Mutating a nanobody against the TRIM68 B30.2/SPRY domain

The target is the B30.2/SPRY domain of the human E3 ubiquitin-protein ligase TRIM68: LKTDCRVLGLREILKTYAADVRLDPDTAYSRLIVSEDRKRVHYGDTNQKLPDNPERFYRYNIVLGSQCISSGRHYWEVEVGDRSEWGLGVCKQNVDRKEVVYLSPHYGFWVIRLRKGNEYRAGTDEYPILSLPVPPRRVGIFVDYEAHDISFYNVTDCGSHIFTFPRYPFPGRLLPYFSPCYSIGTNNTAPLAICSL

The starting nanobody, numbered sequentially rather than by an antibody scheme: DVQLVESGGGLVQAGGSLRLSCAASGFTVGDYYTYWGRQAPGKGREWVSFIFRGDDSAAYASSVKGRFTISRDNAKNTLYLQMNNLKPEDTALYYCAKLVLTPSGATVSWGQGTQVTVSS

A model of the two together, with the target as the first chain:
Amino acid sequence: LKTDCRVLGLREILKTYAADVRLDPDTAYSRLIVSEDRKRVHYGDTNQKLPDNPERFYRYNIVLGSQCISSGRHYWEVEVGDRSEWGLGVCKQNVDRKEVVYLSPHYGFWVIRLRKGNEYRAGTDEYPILSLPVPPRRVGIFVDYEAHDISFYNVTDCGSHIFTFPRYPFPGRLLPYFSPCYSIGTNNTAPLAICSL
Amino acid sequence: DVQLVESGGGLVQAGGSLRLSCAASGFTVGDYYTYWGRQAPGKGREWVSFIFRGDDSAAYASSVKGRFTISRDNAKNTLYLQMNNLKPEDTALYYCAKLVLTPSGATVSWGQGTQVTVSS
């Protein structure tokens, strides 16, 4: 038996399930700037006065995708560049928009995060640190709704696997999740960008 | 104690057919993503065909699409590759593989392979 950690061709297979993901500005925290084409988001420093929609995140730097996932397989890629902080994944459609307590599947979130420029974590109850030998600049997200699979790939490292959540029954429709976090330093100013596949 | 044992290779004329088998032990083949890869002499490894866990959905490399069919028999714990309309460029060592994607990481395990030679 021979073992190799490389997964030949997996990204090419997943790309056949490419989803046309667009950001939904109506869900965006009030300081997040969503581009005209709905593909890019960054943290702005302006005091925007936006309508207080029920779907808008109130306290945290989050914006959701507009495509509801309720069946099938979906794949998208996000350019994270050299950002020092970000969060990516999916969440259930009816998550609490005002008082987000924990970013874990129990609360309807399936996300991975970069913190402090070098600390990658998965949003499970254990909140494990992820060891990524090659820092990702582009991340792939894959959902297989019927198999209850959500997985993440480092496109920068030839599509190497980052993390797969334990199988957890989905409580309904899912939405893509994006958090550019704060842009406090000069190196965290580039937007999160949904890639064309 | 994971094992993958490929069989069914051999010499065949162009236009012919072969059926490869991959007997799996130490795991249940239907619980994992599994696939066939190949390596031609002097070439790198390439993927051939992939089968999803759960619903038997399959993917194929463009060079074999329409000619090759991957399938799985859970009762025999065996993965198959039906190869039709074989061409000399299909000559290669064919491997089956198990892909493990868990919170603790990703690994690929494969067997020693079975040789397919297509004569013109």
């Amino acid at each position: 038996l021979k073992t190799d950690c490389r997964v030949l061709g997996l990204r090419e297979i997943l790309k056949t399930y490419a989803a046309d993901v667009r950001l939904d500005p109506d869900t965006a925290y009030s300081r997040l700037i969503v581009s005209e084409d709905r593909k890019r988001v960054h943290y702005g420093d302006t005091n925007q006065k936006l309508p207080d929609n029920p779907e808008r995140f109130y306290r945290y730097n989050i914006v959701l995708g507009s495509q509801c996932i309720s069946s099938g397989r979906h794949y998208w890629e996000v350019e994270v560049g050299d950002r020092s902080e970000w969060g990516l994944g999916v969440c259930k459609q009816n998550v609490d928009r005002k008082e987000v307590v924990y970013l874990s599947p129990h609360y309807g979130f399936w996300v991975i995060r970069l913190r402090k420029g070098n600390e990658y974590r998965a949003g499970t109850d254990e909140y494990p640190i992820l060891s990524l030998p090659v820092p990702p600049r582009r991340v792939g997200i894959f959902v297989d709704y019927e198999a209850h699979d959500i997985s993440f790939y480092n496109v920068t490292d030839c599509g190497s696997h980052i993390f797969t959540f334990p199988r957890y029954p989905f409580p309904g429709r899912l939405l893509p999740y994006f958090s550019p976090c704060y842009s406090i330093g000069t190196n965290n100013t580039a937007p999160l960008a949904i890639c064309s596949l | 104690d994971v094992q993958l044992v490929e069989s069914g290779g051999g010499l065949v004329q162009a236009g012919g057919s072969l059926r490869l088998s991959c007997a799996a032990s130490g795991f249940t083949v239907g619980d994992y993503y599994t696939y066939w890869g190949r390596q031609a002499p002097g070439k790198g490894r390439e993927w051939v065909s992939f089968i999803f866990r759960g619903d038997d959905s399959a993917a194929y490399a463009s060079s074999v699409k329409g000619r090759f069919t991957i399938s799985r028999d859970n009762a025999k714990n065996t993965l198959y590759l039906q190869m039709n309309n074989l061409k000399p460029e299909d000559t290669a060592l064919y491997y089956c593989a198990k892909l493990v994607l868990t919170p603790s990481g990703a690994t690929v395990s494969w067997g020693q392979g079975t040789q397919v030679t297509v004569s013109s």

All structures and binding changes here come from a model's prediction and scoring of each interface, not from measurement.

1. What do F52S, R53W and A59E do in the nanobody's CDR2? Computed binding falls steeply. In the parent, F52 rests against target I13, Y17 and R73, R53 forms a salt bridge with target D149, and A59 touches target I13. The mutant cannot be placed reliably, so blaming lost packing and charge pairing is only an inference.

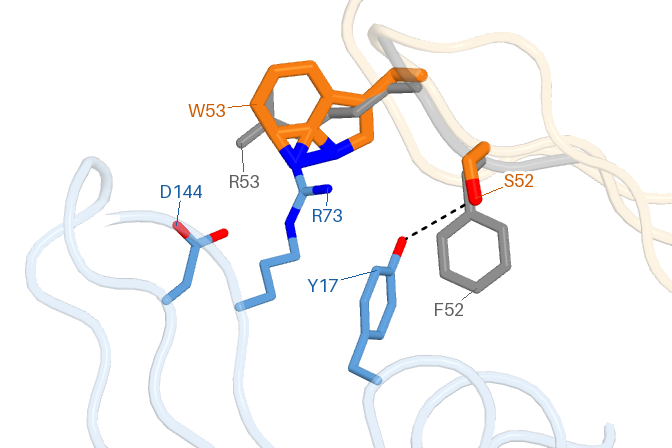
R53W and F52S near target Y17, R73 and D144, with the parent laid onto the new pose, old side chains gray, new ones orange and target residues blue. Dashes in these pictures mark polar contacts in a single prediction; the text counts only contacts that most of the models share.

2. How do F50L, S57D and A59F fare? They are predicted to be tolerated, without gain, so the parent stays. L50 keeps target I13 but loses L10, while the larger F59 extends to target T16 and Y17. D57 replaces serine's hydrogen bond to target R73 with a salt bridge and bonds to target Y17. Gains and losses may cancel.

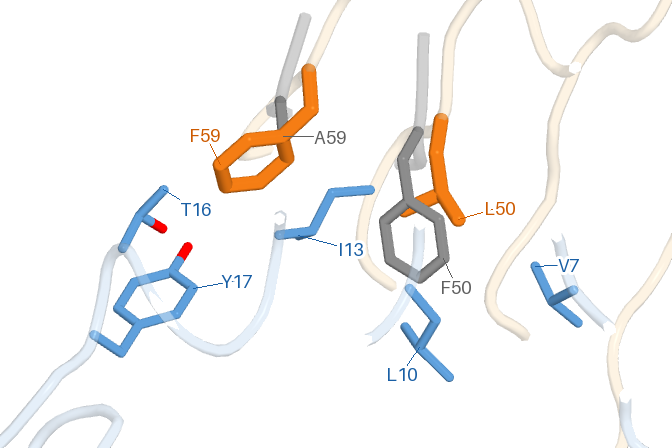
A59F and F50L beside target L10, I13, T16 and Y17.

3. What comes of G54V, T102S and T107Q? The modelled interface improves greatly, and this mutant becomes the parent. Where glycine has no stable partner, V54 packs against target E146 and A147, and binder F52 also reaches target F142. Positions 102 and 107 make marginal contact at most. Valine's added nonpolar surface is the likeliest contributor, though it is not tested alone.

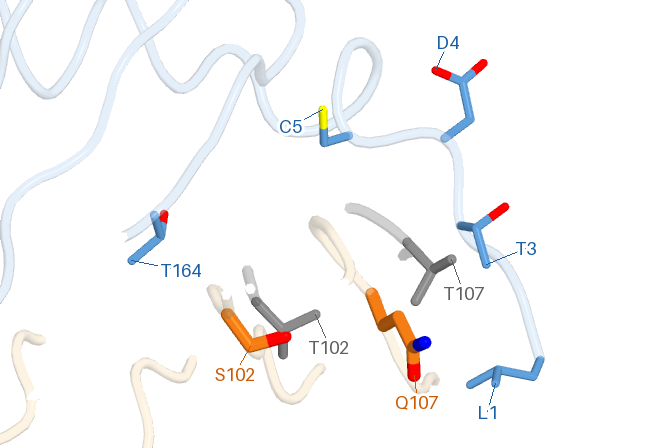
T107Q and T102S with target T3, D4 and T164.

4. What about Y33K, F50W and L101Q? The mutant is far inferior by the score and has no dependable pose. The parent's Y33 hydrogen-bonds to target D144 and D149, F50 covers target L10 and I13, and L101 lies against target H161 and T164. Disturbing any of these could be responsible.

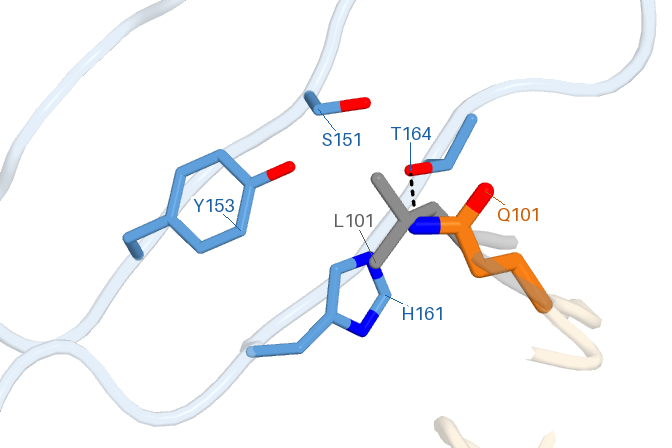
L101Q near target Y153, H161 and T164, with the parent laid onto the new pose.

5. How does the interface respond to Y33N, F50V and F52N? It deteriorates severely in the model, leaving the nanobody's placement uncertain. The smaller side chains probably cannot replace tyrosine's reach to target D144 and D149, or the phenylalanines' cover over the target helix around I13.

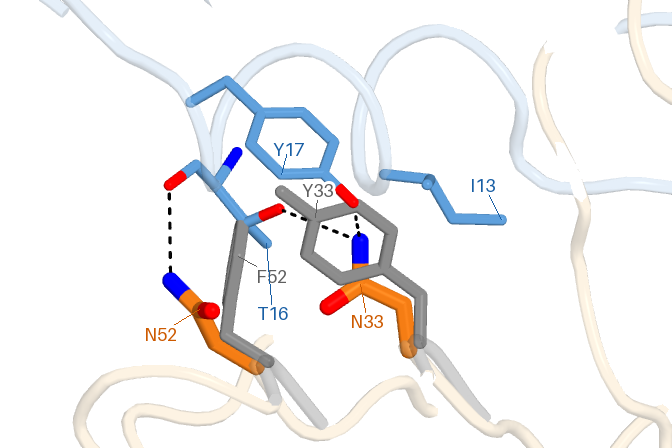
F52N and Y33N near target I13, T16 and Y17, with the parent laid onto the new pose.

6. Where do R53K, S102T and A106P lead? Computed binding goes down. K53 retains the salt bridge to target D149 but loses arginine's hydrogen bond to the target A147 backbone. T102 remains peripheral, and P106 adds contact with target L8. The lost bond or proline's constraint on CDR3 may outweigh that addition.

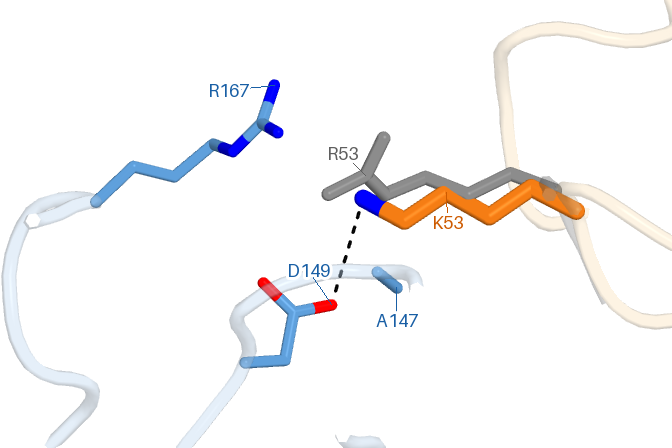
R53K beside target A147, D149 and R167.

7. What happens with T34M, S57G and S104E? The set is predicted to be advantageous and is carried forward. Positions 34 and 104 have no steady target contact before or after, and G57 gives up the hydrogen bond to target R73. The contacts do not explain the gain.

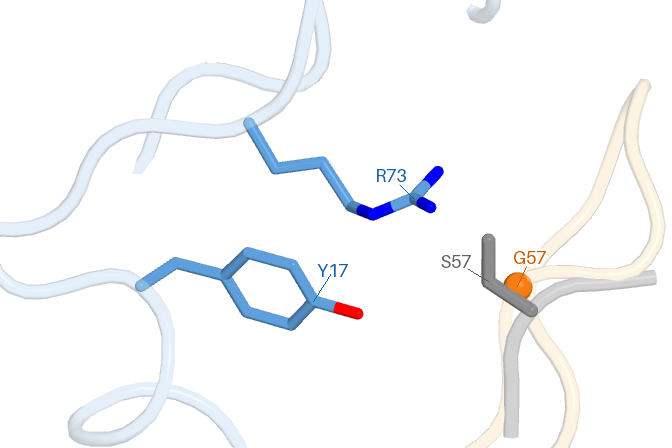
S57G beside target Y17 and R73.

8. How do R53K, G57S and E104R compare with this parent? The mutant is slightly superior by the score and replaces it. S57 restores the hydrogen bond to target R73, perhaps offsetting the one K53 loses to target A147. Lysine still pairs with target D149. R104 finds no stable partner, but neighbouring P103 gains target Y127.

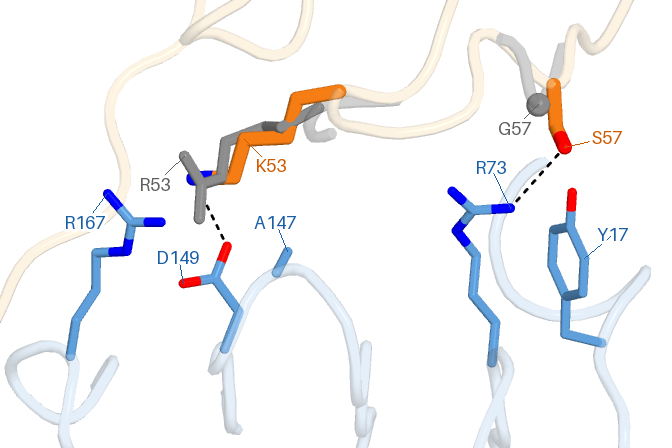
R53K and G57S with target R73, A147, D149 and R167.

9. What follows from A59L, L101S and S102Y? The modelled interface deteriorates sharply. L59 adds target T16, but the short S101 loses target H161, and Y102 only grazes the surface. Binder W47 also loses target L8 and G9, and binder K53 its salt bridge, suggesting disruption well beyond CDR3.

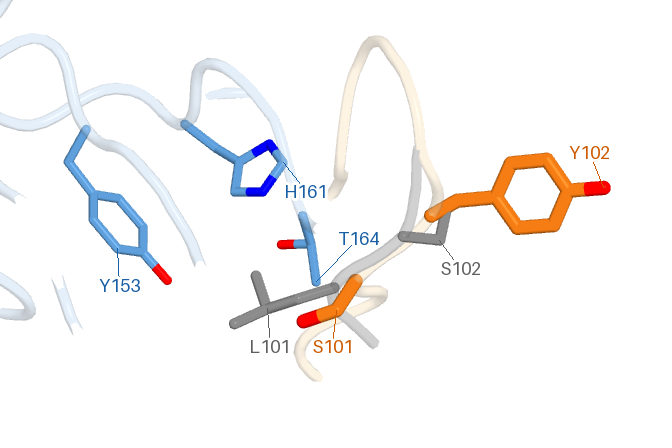
L101S and S102Y near target Y153, H161 and T164.

10. What is the effect of M34T, V100D and Q107S? They are predicted to be highly damaging, although none of these positions makes firm target contact. Elsewhere, binder V54 loses target E146 and binder P103 loses target Y127. A charge replacing nonpolar V100 might unsettle CDR3, but the contacts leave the cause open.

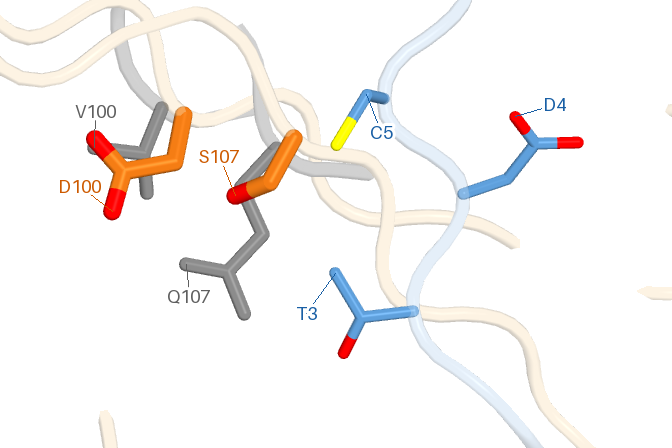
Q107S and V100D with target T3, D4 and C5.

11. How do V54G, L101F and V108A perform? Computed binding drops heavily. G54 surrenders the packing against target E146 and A147, F101 reaches target L10 as binder F50 loses it, and A108 stays marginal. Binder K53's salt bridge also disappears. This fits a useful role for V54 without isolating it.

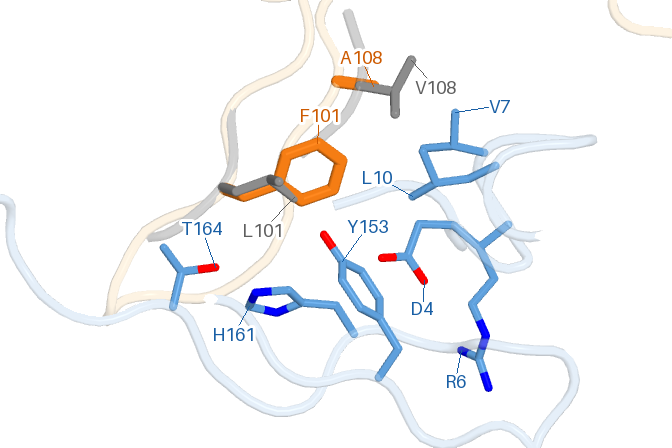
L101F and V108A near target V7, L10, H161 and T164.

12. What do F52W, R104E and Q107E bring? The mutant is inferior by the score. W52 adds target F142 and a hydrogen bond to target Y17, while neither glutamate finds a firm partner. The pose shifts, perhaps to accommodate the larger ring, and binder Y33 and S57 lose their bonds to target D144 and R73, respectively.

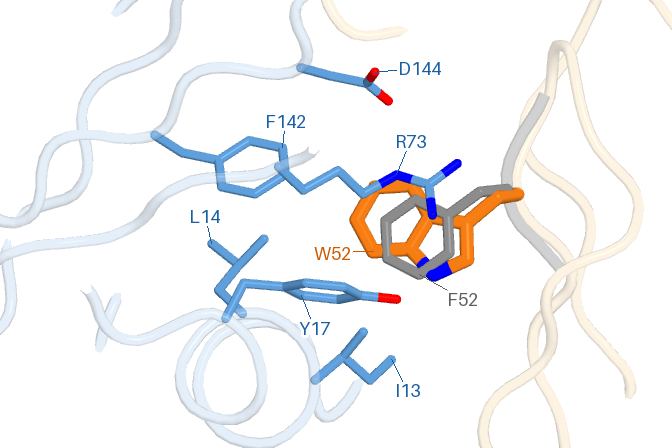
F52W among target I13, Y17, R73 and F142.

13. What if the mutations are S57E, A106H and Q107N? The modelled interface deteriorates greatly. E57 forms a salt bridge with target R73, H106 hydrogen-bonds to target Y153, and N107 remains peripheral. However, binder F50, A59 and L101 lose target L10, I13 and H161, respectively. The new polar bonds seem a poor trade for that packing.

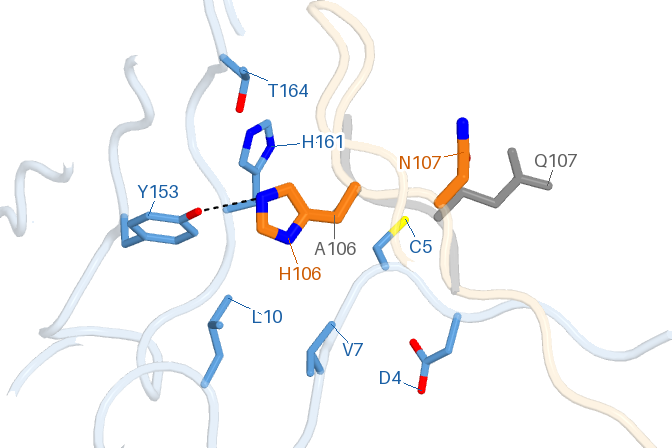
A106H and Q107N near target D4, Y153 and H161.

14. How do L101F, P103G and A106T play out in CDR3? Computed binding goes far down. F101 spreads onto target V7, L10 and Y153, and T106 bonds to target H161. G103 gains a backbone hydrogen bond with target T164 but abandons proline's contacts with target Y127, F163, F165 and P166. Losing that largely aromatic patch and loosening the loop are plausible costs.

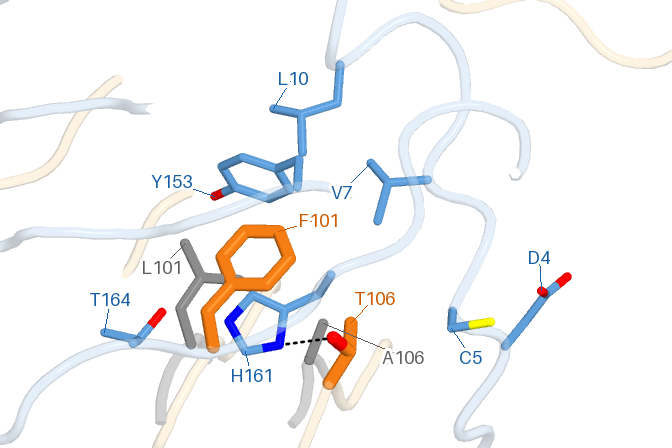
L101F and A106T with target C5, V7, L10, Y153 and H161.

15. What results from K53Y, A59W and L101Q? The combination is predicted to be damaging. Each new side chain makes hydrogen bonds: Y53 to target A147 and R167, W59 to target T16, and Q101 to target Y153. These apparently fail to repay the lost salt bridge to target D149, binder Y33's bond to target D144 and binder L99's contact with target V7.

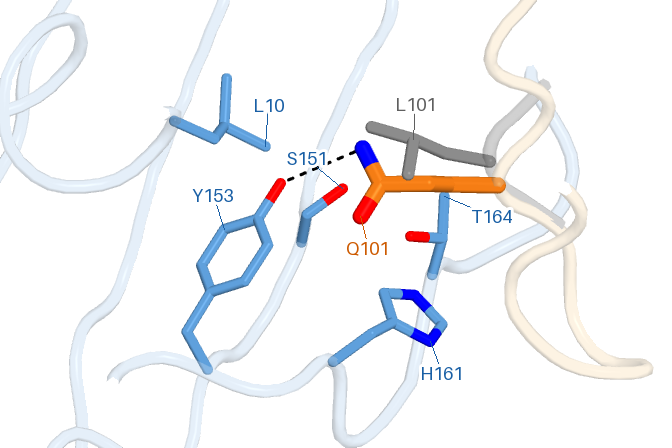
L101Q beside target Y153, H161 and T164.

16. How does a mutant with K53N, L99M and A106Y fare? By the score it is far inferior. M99 extends to target L10 and Y153, but the short, neutral N53 loses the salt bridge to target D149. Y106 drops the backbone hydrogen bond to target H161, and binder Y33 its bond to target D144. Extra packing seemingly cannot cover these losses.

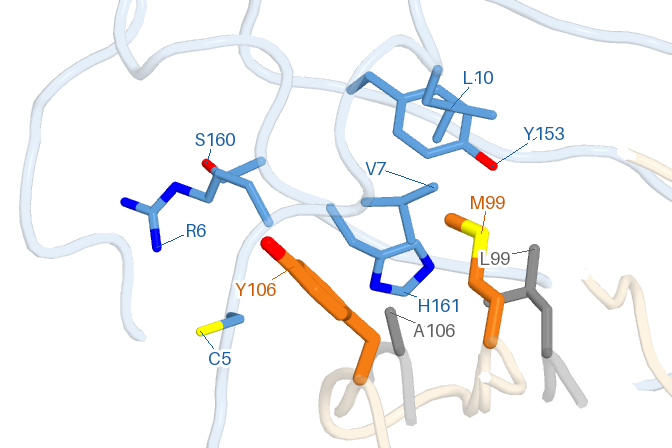
A106Y and L99M near target V7, L10, Y153, S160 and H161.

The best design is mutant 8, far superior to the start by the score and with a confidently predicted interface. It carries T34M, R53K, G54V, T102S, S104R and T107Q: DVQLVESGGGLVQAGGSLRLSCAASGFTVGDYYMYWGRQAPGKGREWVSFIFKVDDSAAYASSVKGRFTISRDNAKNTLYLQMNNLKPEDTALYYCAKLVLSPRGAQVSWGQGTQVTVSS

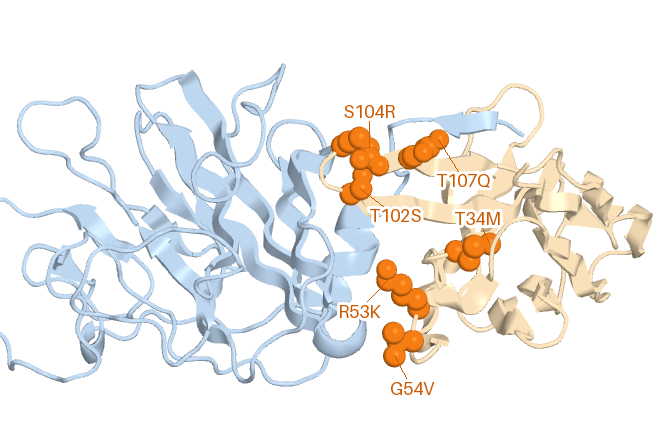
The final complex, with the target pale blue, the nanobody pale orange and side chains that differ from the start as orange spheres.

Against the target's L8 to Y17 stretch, the predictions favor nonpolar cover from binder W47, F50 and F52, with L99 on nearby target V7. Leucine at 50 is tolerated in one combination. For the target's acidic D144 and D149, they favor a hydrogen-bonding tyrosine at binder position 33 and lysine or arginine at 53, with valine at 54 against target E146 and A147. Binder D55 and S57 supply polar partners for target R73, although the bond from 57 appears dispensable.

In CDR3, the predictions favor compact nonpolar residues: L101 against target H161 and T164, P103 on the aromatic patch around target F163, and A106 beside target H161. Every mutant that replaces one of these, changes binder Y33 or F52, or removes the positive charge at 53 is inferior by the score, though always alongside other mutations. The predictions thus argue against stripping the aromatic core, and against adding bulk or hydrogen bonds at the expense of existing packing and the pairing with the target's aspartates.